The target is cell surface antigen Sca9 from Rickettsia helvetica.

Target sequence: MYYILLVNSTVTGDVGATNPVNILNVQGDNTTQVNLQGNVTVNELNYTNTGITTVGGTLTATTGVNCGGFASTLTFNGTGRPYTFASSVANAGSAILNVDTDLTVTNQTIGTIKTINIGTLGTPQDLTIAVNQAALGLLVGGNKINFSDSNSTLILQIWSSSSRNI

Starting minibinder sequence: MVKEYKFKFDDGDLEIEIKQYIKDGKLKLEIKIKLGKNPEEKQEKLAEILDKIAELFKDYPDDLPDLAEAIADALEKA

Backbone model:
Amino acid sequence: MYYILLVNSTVTGDVGATNPVNILNVQGDNTTQVNLQGNVTVNELNYTNTGITTVGGTLTATTGVNCGGFASTLTFNGTGRPYTFASSVANAGSAILNVDTDLTVTNQTIGTIKTINIGTLGTPQDLTIAVNQAALGLLVGGNKINFSDSNSTLILQIWSSSSRNI
Amino acid sequence: MVKEYKFKFDDGDLEIEIKQYIKDGKLKLEIKIKLGKNPEEKQEKLAEILDKIAELFKDYPDDLPDLAEAIADALEKA
Repeated sequence: MYYILLVNSTVTGDVGATNPVNILNVQGDNTTQVNLQGNVTVNELNYTNTGITTVGGTLTATTGVNCGGFASTLTFNGTGRPYTFASSVANAGSAILNVDTDLTVTNQTIGTIKTINIGTLGTPQDLTIAVNQAALGLLVGGNKINFSDSNSTLILQIWSSSSRNI
Repeated sequence: MVKEYKFKFDDGDLEIEIKQYIKDGKLKLEIKIKLGKNPEEKQEKLAEILDKIAELFKDYPDDLPDLAEAIADALEKA
């Protein structure tokens, strides 16, 4: 298992597909951009400052994304596919999530992210929150949800844990 | 069995859709929110709507059909 330290990088292939990656460290401040164009499989994605990561494929972080308490940025911008992000996030109270492709989130810790931007001007996106507890956290928390295009959509999917609701 | 409610506010630009449906043998509630133009100006309205939904969720934690009706009734009066 490997440690990877990235500053201002573009990776065109997959990360962790053939050789397992333990920790992918995004180093540097908000002038640092890490562009991961393929599918990313790691144990941890870790921010050491306010760096910016863009993921063009899927992201699986088995132990989670450690936002480091910084105003670090995670962007999903793939094309032509529905994306599901199921990994946990930690220390995300200043973090930024950019939803630049349609995204479904299934882990309740996503509700701890400070700022969520749905789409960009001229390019609307759908953000689906498919967890009961995380959806409530987004509804009542101090999180800021920016609808960056007039057609960007927030979708809250709520289900009962009890089968008697049928 | 599917129930759907659709609400428009602020000259029809802010939209909320509530859909109750069955998927994979489970009853699910889906709430779609679109702010339309000038979403920054609608942030206070969005917060008000989300707070109301969260409040109603506490009243109907195990009854999604009644929750859907309560949210729809609250939005109709807004």

All structures and all effects of sequence changes described here are inferred from computational predictions, not measured.

What happens on changing the binder's leucine 35 to lysine and aspartate 62 to leucine?

The variant ranks far worse, so the starting design remains the baseline. Lys35 still rests against the target's Phe147, but nearby binder residues lose their contacts with target Phe147, Ser150 and Asn151. In another binder loop, position 62 trades faint contacts with target Arg164 and Asn165 for one with Gln133. A charge may be unwelcome beside the Phe147 ring, though either change could be responsible.

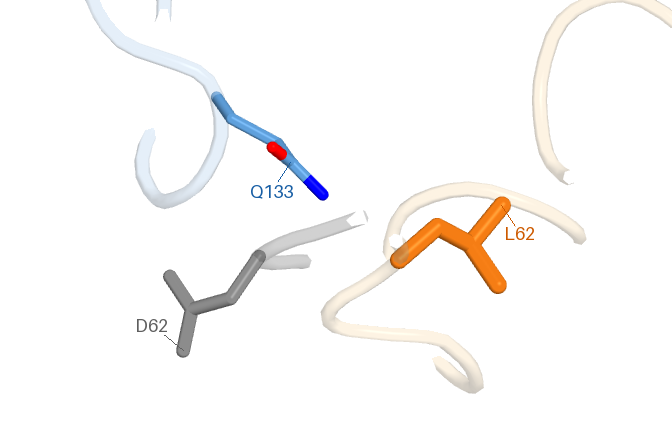
Aspartate 62 to leucine near target Gln133, with the old binder laid onto the new pose, the old side chain gray, the new one orange and the target blue. The close-ups each come from a single predicted structure, whose polar contacts are dashed; the description keeps to bonds found in a majority of the models.

How does the binder fare with leucine 50 to phenylalanine and aspartate 62 to serine?

It is predicted to bind more weakly. In the binder's first helix, Leu50 only grazes target Leu156, whereas Phe50 reaches target Leu139 and Ile145. Binder Ser62 brushes target Ser161. The added hydrophobic packing does not explain the decline, which might reflect crowding by the ring or loss of the aspartate.

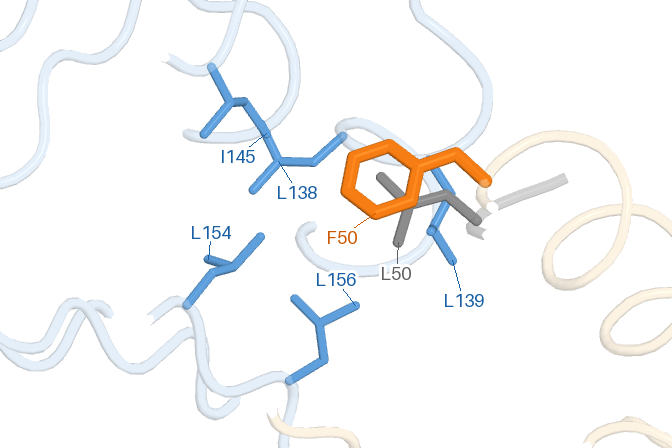
Leucine 50 to phenylalanine among target Leu138, Leu139, Ile145, Leu154 and Leu156.

What about lysine 34 to arginine with aspartate 63 to glutamate?

The ranking is about the same, and neither change is kept. Arg34, on the binder's third strand, preserves the lysine's contact with target Asn151 and adds a hydrogen bond to it. Binder Glu63 just reaches target Arg164, where the aspartate has no steady partner. Both changes conserve charge, which may be why they matter little.

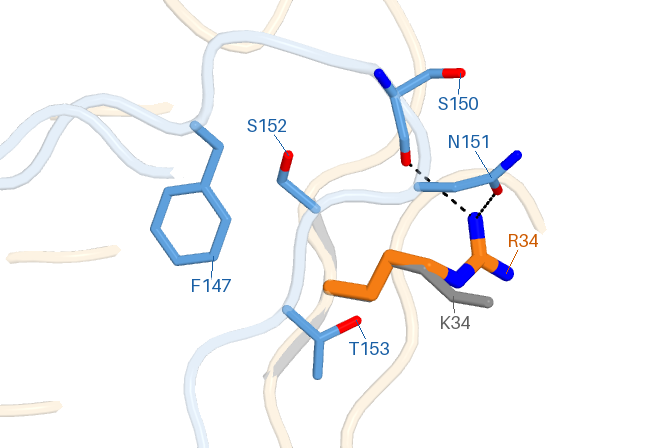
Lysine 34 to arginine beside target Phe147 and Ser150 through Thr153.

What comes of combining glycine 25 to isoleucine, leucine 29 to valine and isoleucine 33 to tyrosine?

This variant is expected to be a much weaker binder. In the baseline, Leu29 and Ile33 pair through backbone hydrogen bonds with target Ile158 and Leu154, while binder Gly25 has no steady target contact. The variant cannot be placed reliably, so its contacts are unknown. Resizing two strand side chains could spoil the fit, as could replacing a flexible loop glycine.

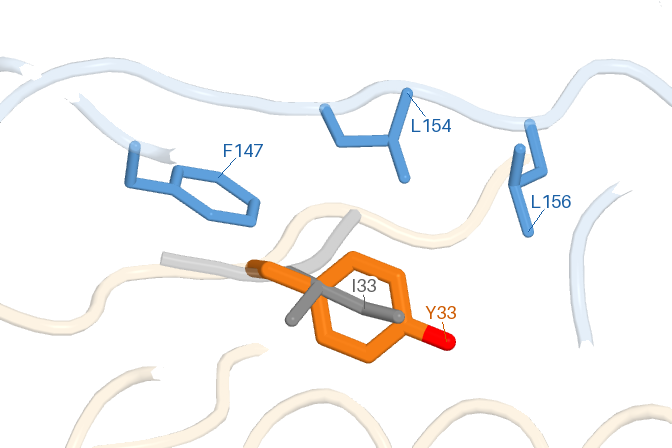
Isoleucine 33 to tyrosine with target Phe147, Leu154 and Leu156.

How do lysine 28 to glycine, lysine 32 to aspartate and alanine 54 to proline affect the complex?

They are predicted to destabilize it greatly. Binder Lys28 lies against target Trp159, which Gly28 hardly reaches. Asp32 still meets target Ile155, and Pro54 adds target Leu136 and Gly137 to the alanine's contact with Val140. The cost may lie in the binder's fold, since glycine and aspartate are poor strand formers and proline interrupts a helix's hydrogen bonding.

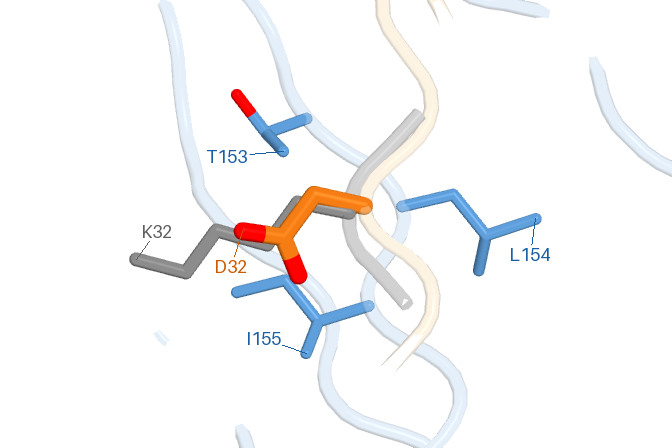
Lysine 32 to aspartate beside target Thr153, Leu154 and Ile155.

And lysine 32 to histidine, paired with aspartate 51 to glutamate?

This pair ranks better and becomes the baseline. His32 lies against target Ile155 as the lysine does, and position 51 still only skims target Val140. The gains appear elsewhere, with binder Ala54 meeting target Leu136 and binder Phe57 meeting target Ile158. A largely neutral ring may suit Ile155, and glutamate generally favors a helix more than aspartate does, but the two effects cannot be separated.

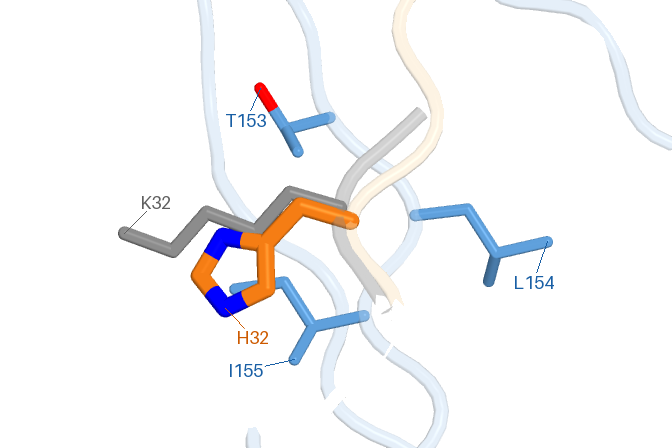
Lysine 32 to histidine beside target Thr153, Leu154 and Ile155.

What follows from isoleucine 33 to tyrosine, leucine 35 to histidine and leucine 50 to phenylalanine?

Weaker binding is predicted, and the baseline stands. Tyr33 keeps the backbone bond and packing with target Leu154 and adds Phe147, while His35 loosens the leucine's hold on that same ring. Phe50 replaces light contacts with packing against target Leu139 and Val140. The binder shifts, gaining hydrogen bonds to target Ser160 and Arg164 but losing one to Ser150, along with Leu29's packing against target Ile158. The two larger rings may be hard to accommodate in the earlier position.

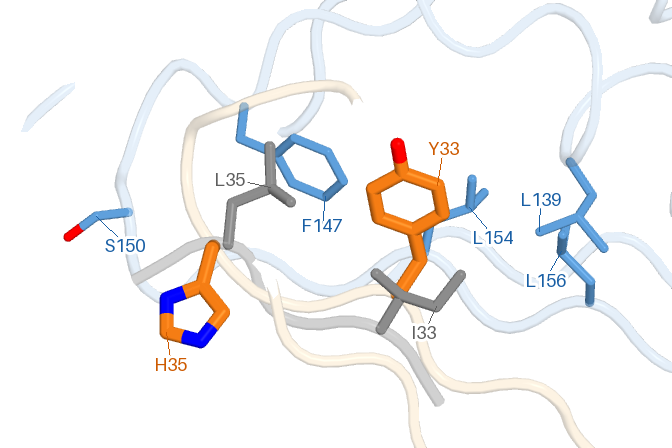
Isoleucine 33 to tyrosine and leucine 35 to histidine with target Leu139, Phe147, Ser150, Leu154 and Leu156.

Where does a variant with alanine 54 to lysine, aspartate 62 to serine and leucine 67 to methionine rank?

It ranks worse than the baseline. The small Ala54 fits against target Leu136, whereas Lys54 merely brushes target Val140. Ser62 picks up a faint contact with target Ser161, and Met67 loses the leucine's faint one with target Ile158. A long, charged side chain at 54 plausibly suits this hydrophobic patch poorly, though the other changes may contribute.

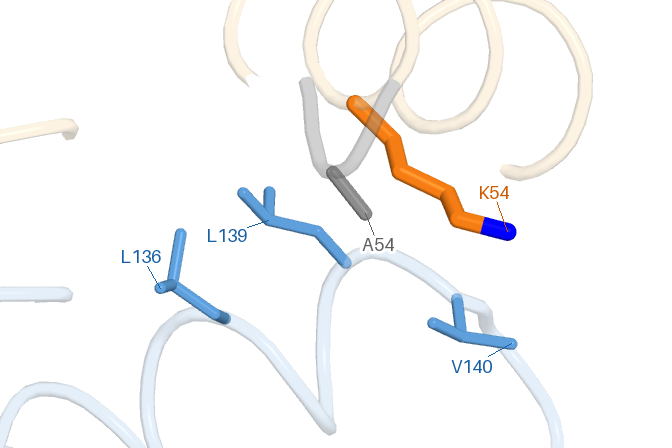
Alanine 54 to lysine near target Leu136, Leu139 and Val140.

What if the changes are glutamate 30 to leucine and isoleucine 33 to threonine?

The variant is predicted to bind far more weakly. Baseline Glu30 touches target Ile155 and hydrogen bonds to Gln157, and binder Ile33 both packs and pairs with target Leu154. No dependable arrangement emerges for the variant. Leucine cannot make that side-chain hydrogen bond and threonine offers less hydrophobic surface, so either could undermine the paired strand.

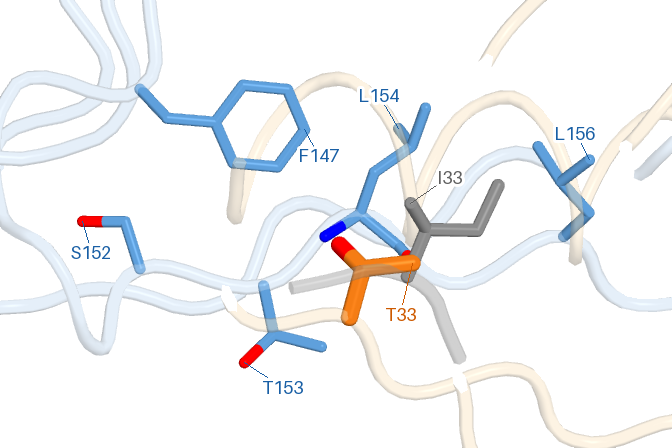
Isoleucine 33 to threonine, laid onto the baseline pose, with target Phe147, Ser152, Thr153, Leu154 and Leu156.

How does leucine 29 to phenylalanine do alongside glutamate 40 to aspartate?

A much weaker binder is expected. Glu40 has no steady target contact in the baseline, whereas Leu29 meets target Ile158 through both backbone and side chain. The variant's position on the target is too uncertain to read contacts from. Since the variant carrying Val29 behaves likewise, this site may need leucine's shape, though neither replacement is tested alone.

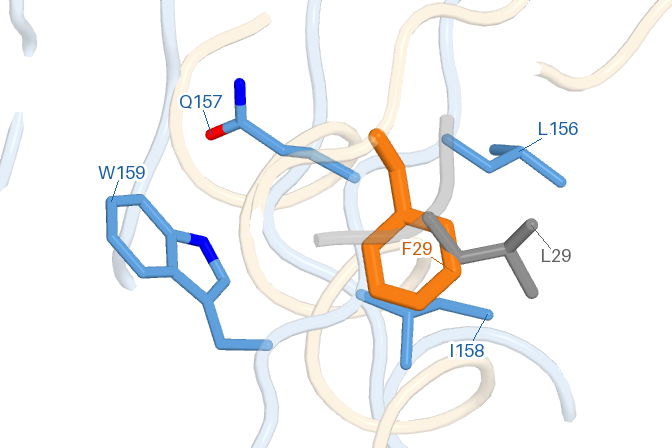
Leucine 29 to phenylalanine, laid onto the baseline pose, with target Leu156 through Trp159.

What is the effect of leucine 27 to glutamate, glutamate 44 to lysine and leucine 46 to phenylalanine?

The variant is predicted to bind more tightly, and all three changes join the baseline. Where Leu46 meets only target Phe147, Phe46 spans target Ile145, Phe147 and Leu154. Glu27 retains the backbone pairing with target Ser160 and adds another hydrogen bond to it from its own backbone, while position 44 still has no steady target contact.

Elsewhere, binder Phe57 and Asp62 gain hydrogen bonds to target Gln133 and Ser161, respectively, although some contacts go, including binder Gly36's bond to target Ser150. Fuller coverage of a hydrophobic patch by Phe46 is a plausible explanation, but the gain belongs to the three changes together.

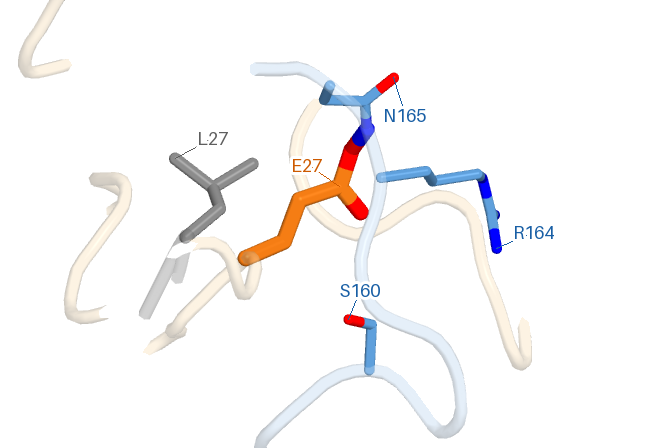
Leucine 27 to glutamate near target Ser160, Arg164 and Asn165.

What do glycine 36 to glutamate, lysine 58 to phenylalanine and leucine 64 to isoleucine do?

Together they are predicted to destabilize the complex. Binder positions 36 and 58 lose their light contacts with target Ser150 and Gln133, while Ile64 meets target Ile158, Trp159 and Ser160 just as leucine does. These small differences explain little. The loop may need glycine's flexibility, or the second helix may prefer leucine to the beta-branched isoleucine.

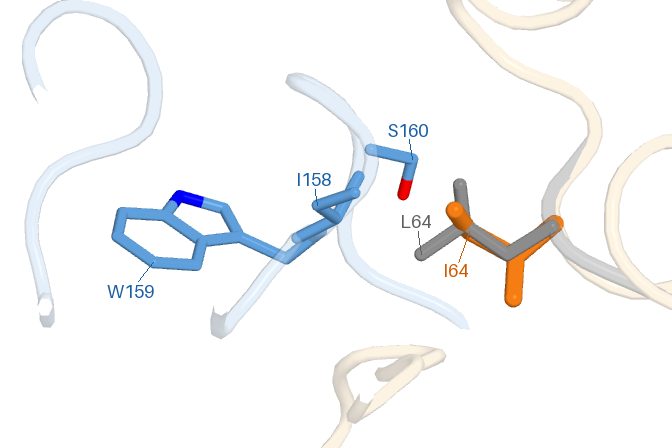
Leucine 64 to isoleucine beside target Ile158, Trp159 and Ser160.

How about lysine 26 to arginine, histidine 32 to phenylalanine and proline 39 to serine?

Predicted binding is essentially unchanged, and the baseline is retained. Arg26 exchanges target Ser163 for contact with Trp159 and a hydrogen bond to the Ser160 backbone. Phe32 covers target Thr153 as well as Ile155, while Ser39 gives up a slight contact with target Phe147. Losses elsewhere, including binder Phe57's hydrogen bond to target Gln133, may offset the gains.

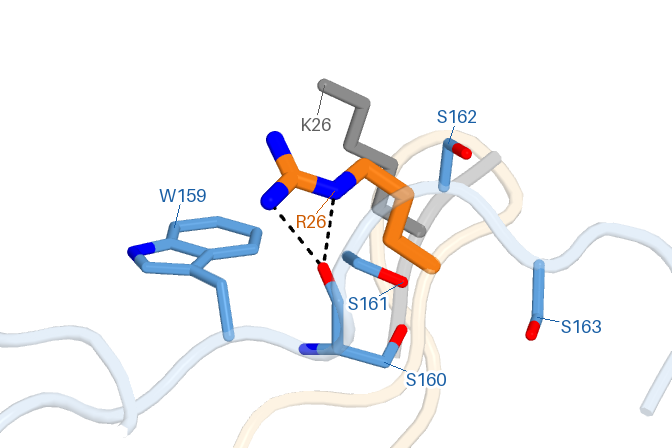
Lysine 26 to arginine along target Trp159 through Ser163.

What results from phenylalanine 57 to tyrosine with lysine 58 to glutamate?

The variant ranks worse. Phe57 sits against target Asn132, Gln133 and Ile158, and its backbone hydrogen bonds to Gln133. Tyr57 keeps only Ile158 of these and adds target Leu136, while Glu58 loses the lysine's light contact with target Gln133. The extra hydroxyl may reposition the ring, although the neighboring charge reversal could also matter.

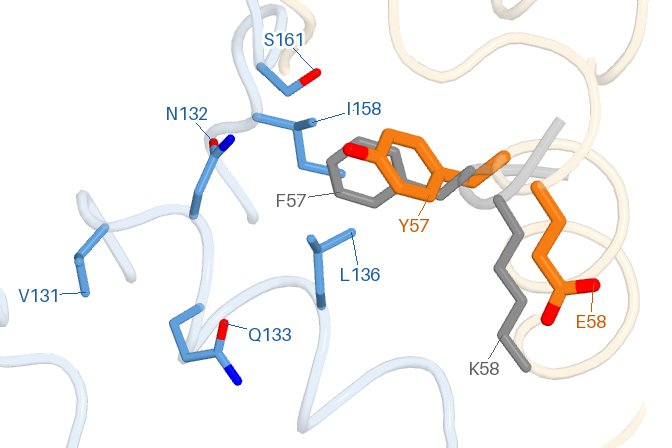
Phenylalanine 57 to tyrosine and lysine 58 to glutamate with target Val131, Asn132, Gln133, Leu136, Ile158 and Ser161.

And glycine 36 to serine with isoleucine 53 to valine?

This is expected to be a weaker binder. Ser36 makes fuller contact with target Ser150 than glycine does, and Val53 loses a marginal contact with target Leu136, so the contacts offer no clear reason. As with Glu36, a side chain here may restrict the binder's loop, or the smaller valine may support its helix less well.

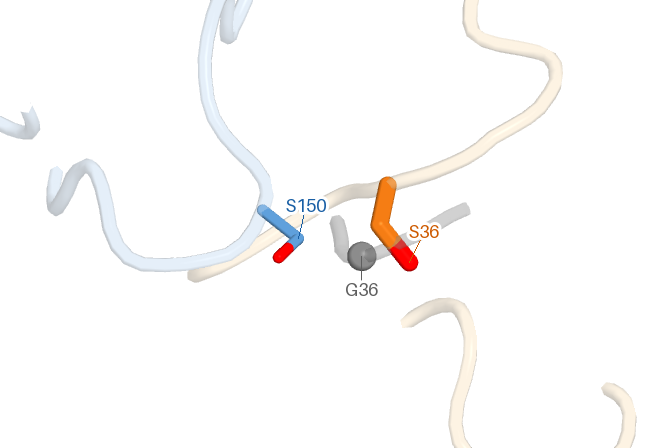
Glycine 36 to serine beside target Ser150.

How does the design respond to histidine 32 to asparagine and lysine 58 to histidine?

It ranks far worse. Asn32 still touches target Ile155, but His58 loses the slight contact with target Gln133. Binder Glu30 also leaves target Ile155, and binder Phe57 loses its bond to target Gln133, despite new packing on target Phe147 and Leu136. Asparagine's weak preference for strands may contribute, though the contacts do not account for so large a drop.

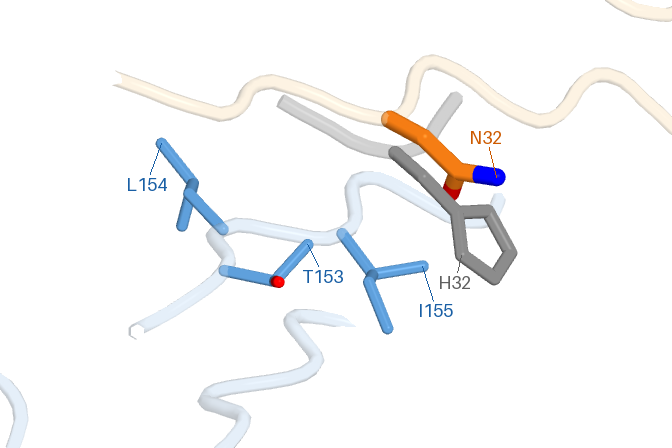
Histidine 32 to asparagine beside target Thr153, Leu154 and Ile155.

Which design ranks best overall?

It is the one combining leucine 27 to glutamate, lysine 32 to histidine, glutamate 44 to lysine, leucine 46 to phenylalanine and aspartate 51 to glutamate. It is predicted to bind more tightly than the starting design, with a confidently modelled interface.

Final sequence: MVKEYKFKFDDGDLEIEIKQYIKDGKEKLEIHIKLGKNPEEKQKKFAEILEKIAELFKDYPDDLPDLAEAIADALEKA

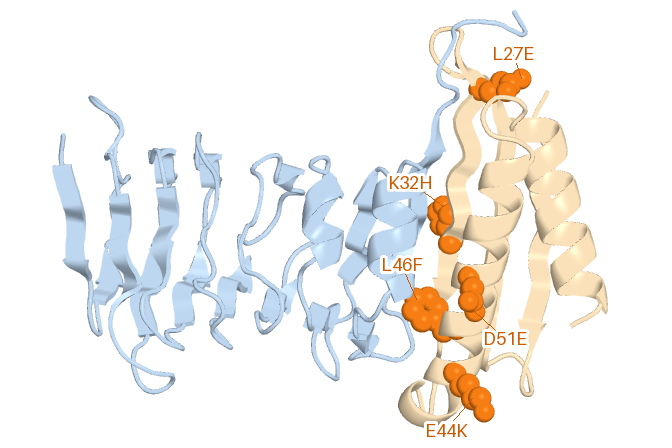
The whole final complex, with the target pale blue, the binder pale orange and side chains that differ from the start as orange spheres.

What does Sca9 want from a binder?

The predictions favor a strand whose backbone at binder positions 27, 29, 31 and 33 pairs with target Ser160, Ile158, Leu156 and Leu154. Along it they favor hydrophobic Leu29 and Ile33, Glu30 to hydrogen bond with target Gln157, and histidine at 32 against target Ile155, where phenylalanine also appears tolerated.

Around that strand, they favor hydrophobic side chains of matching size: binder Leu35 and Phe46 at target Phe147, a small Ala54 at target Leu136, and Phe57 and Leu64 at target Ile158. Binder Gly36, Lys58 and Asp62 seem worth keeping, since every variant replacing one ranks worse.

They disfavor resizing binder residues 29 or 33, aspartate or asparagine at 32, polar residues at 35, phenylalanine at 50, and lysine or proline at 54. Because every variant combines changes, each preference remains an inference, and added contacts alone do not guarantee tighter predicted binding.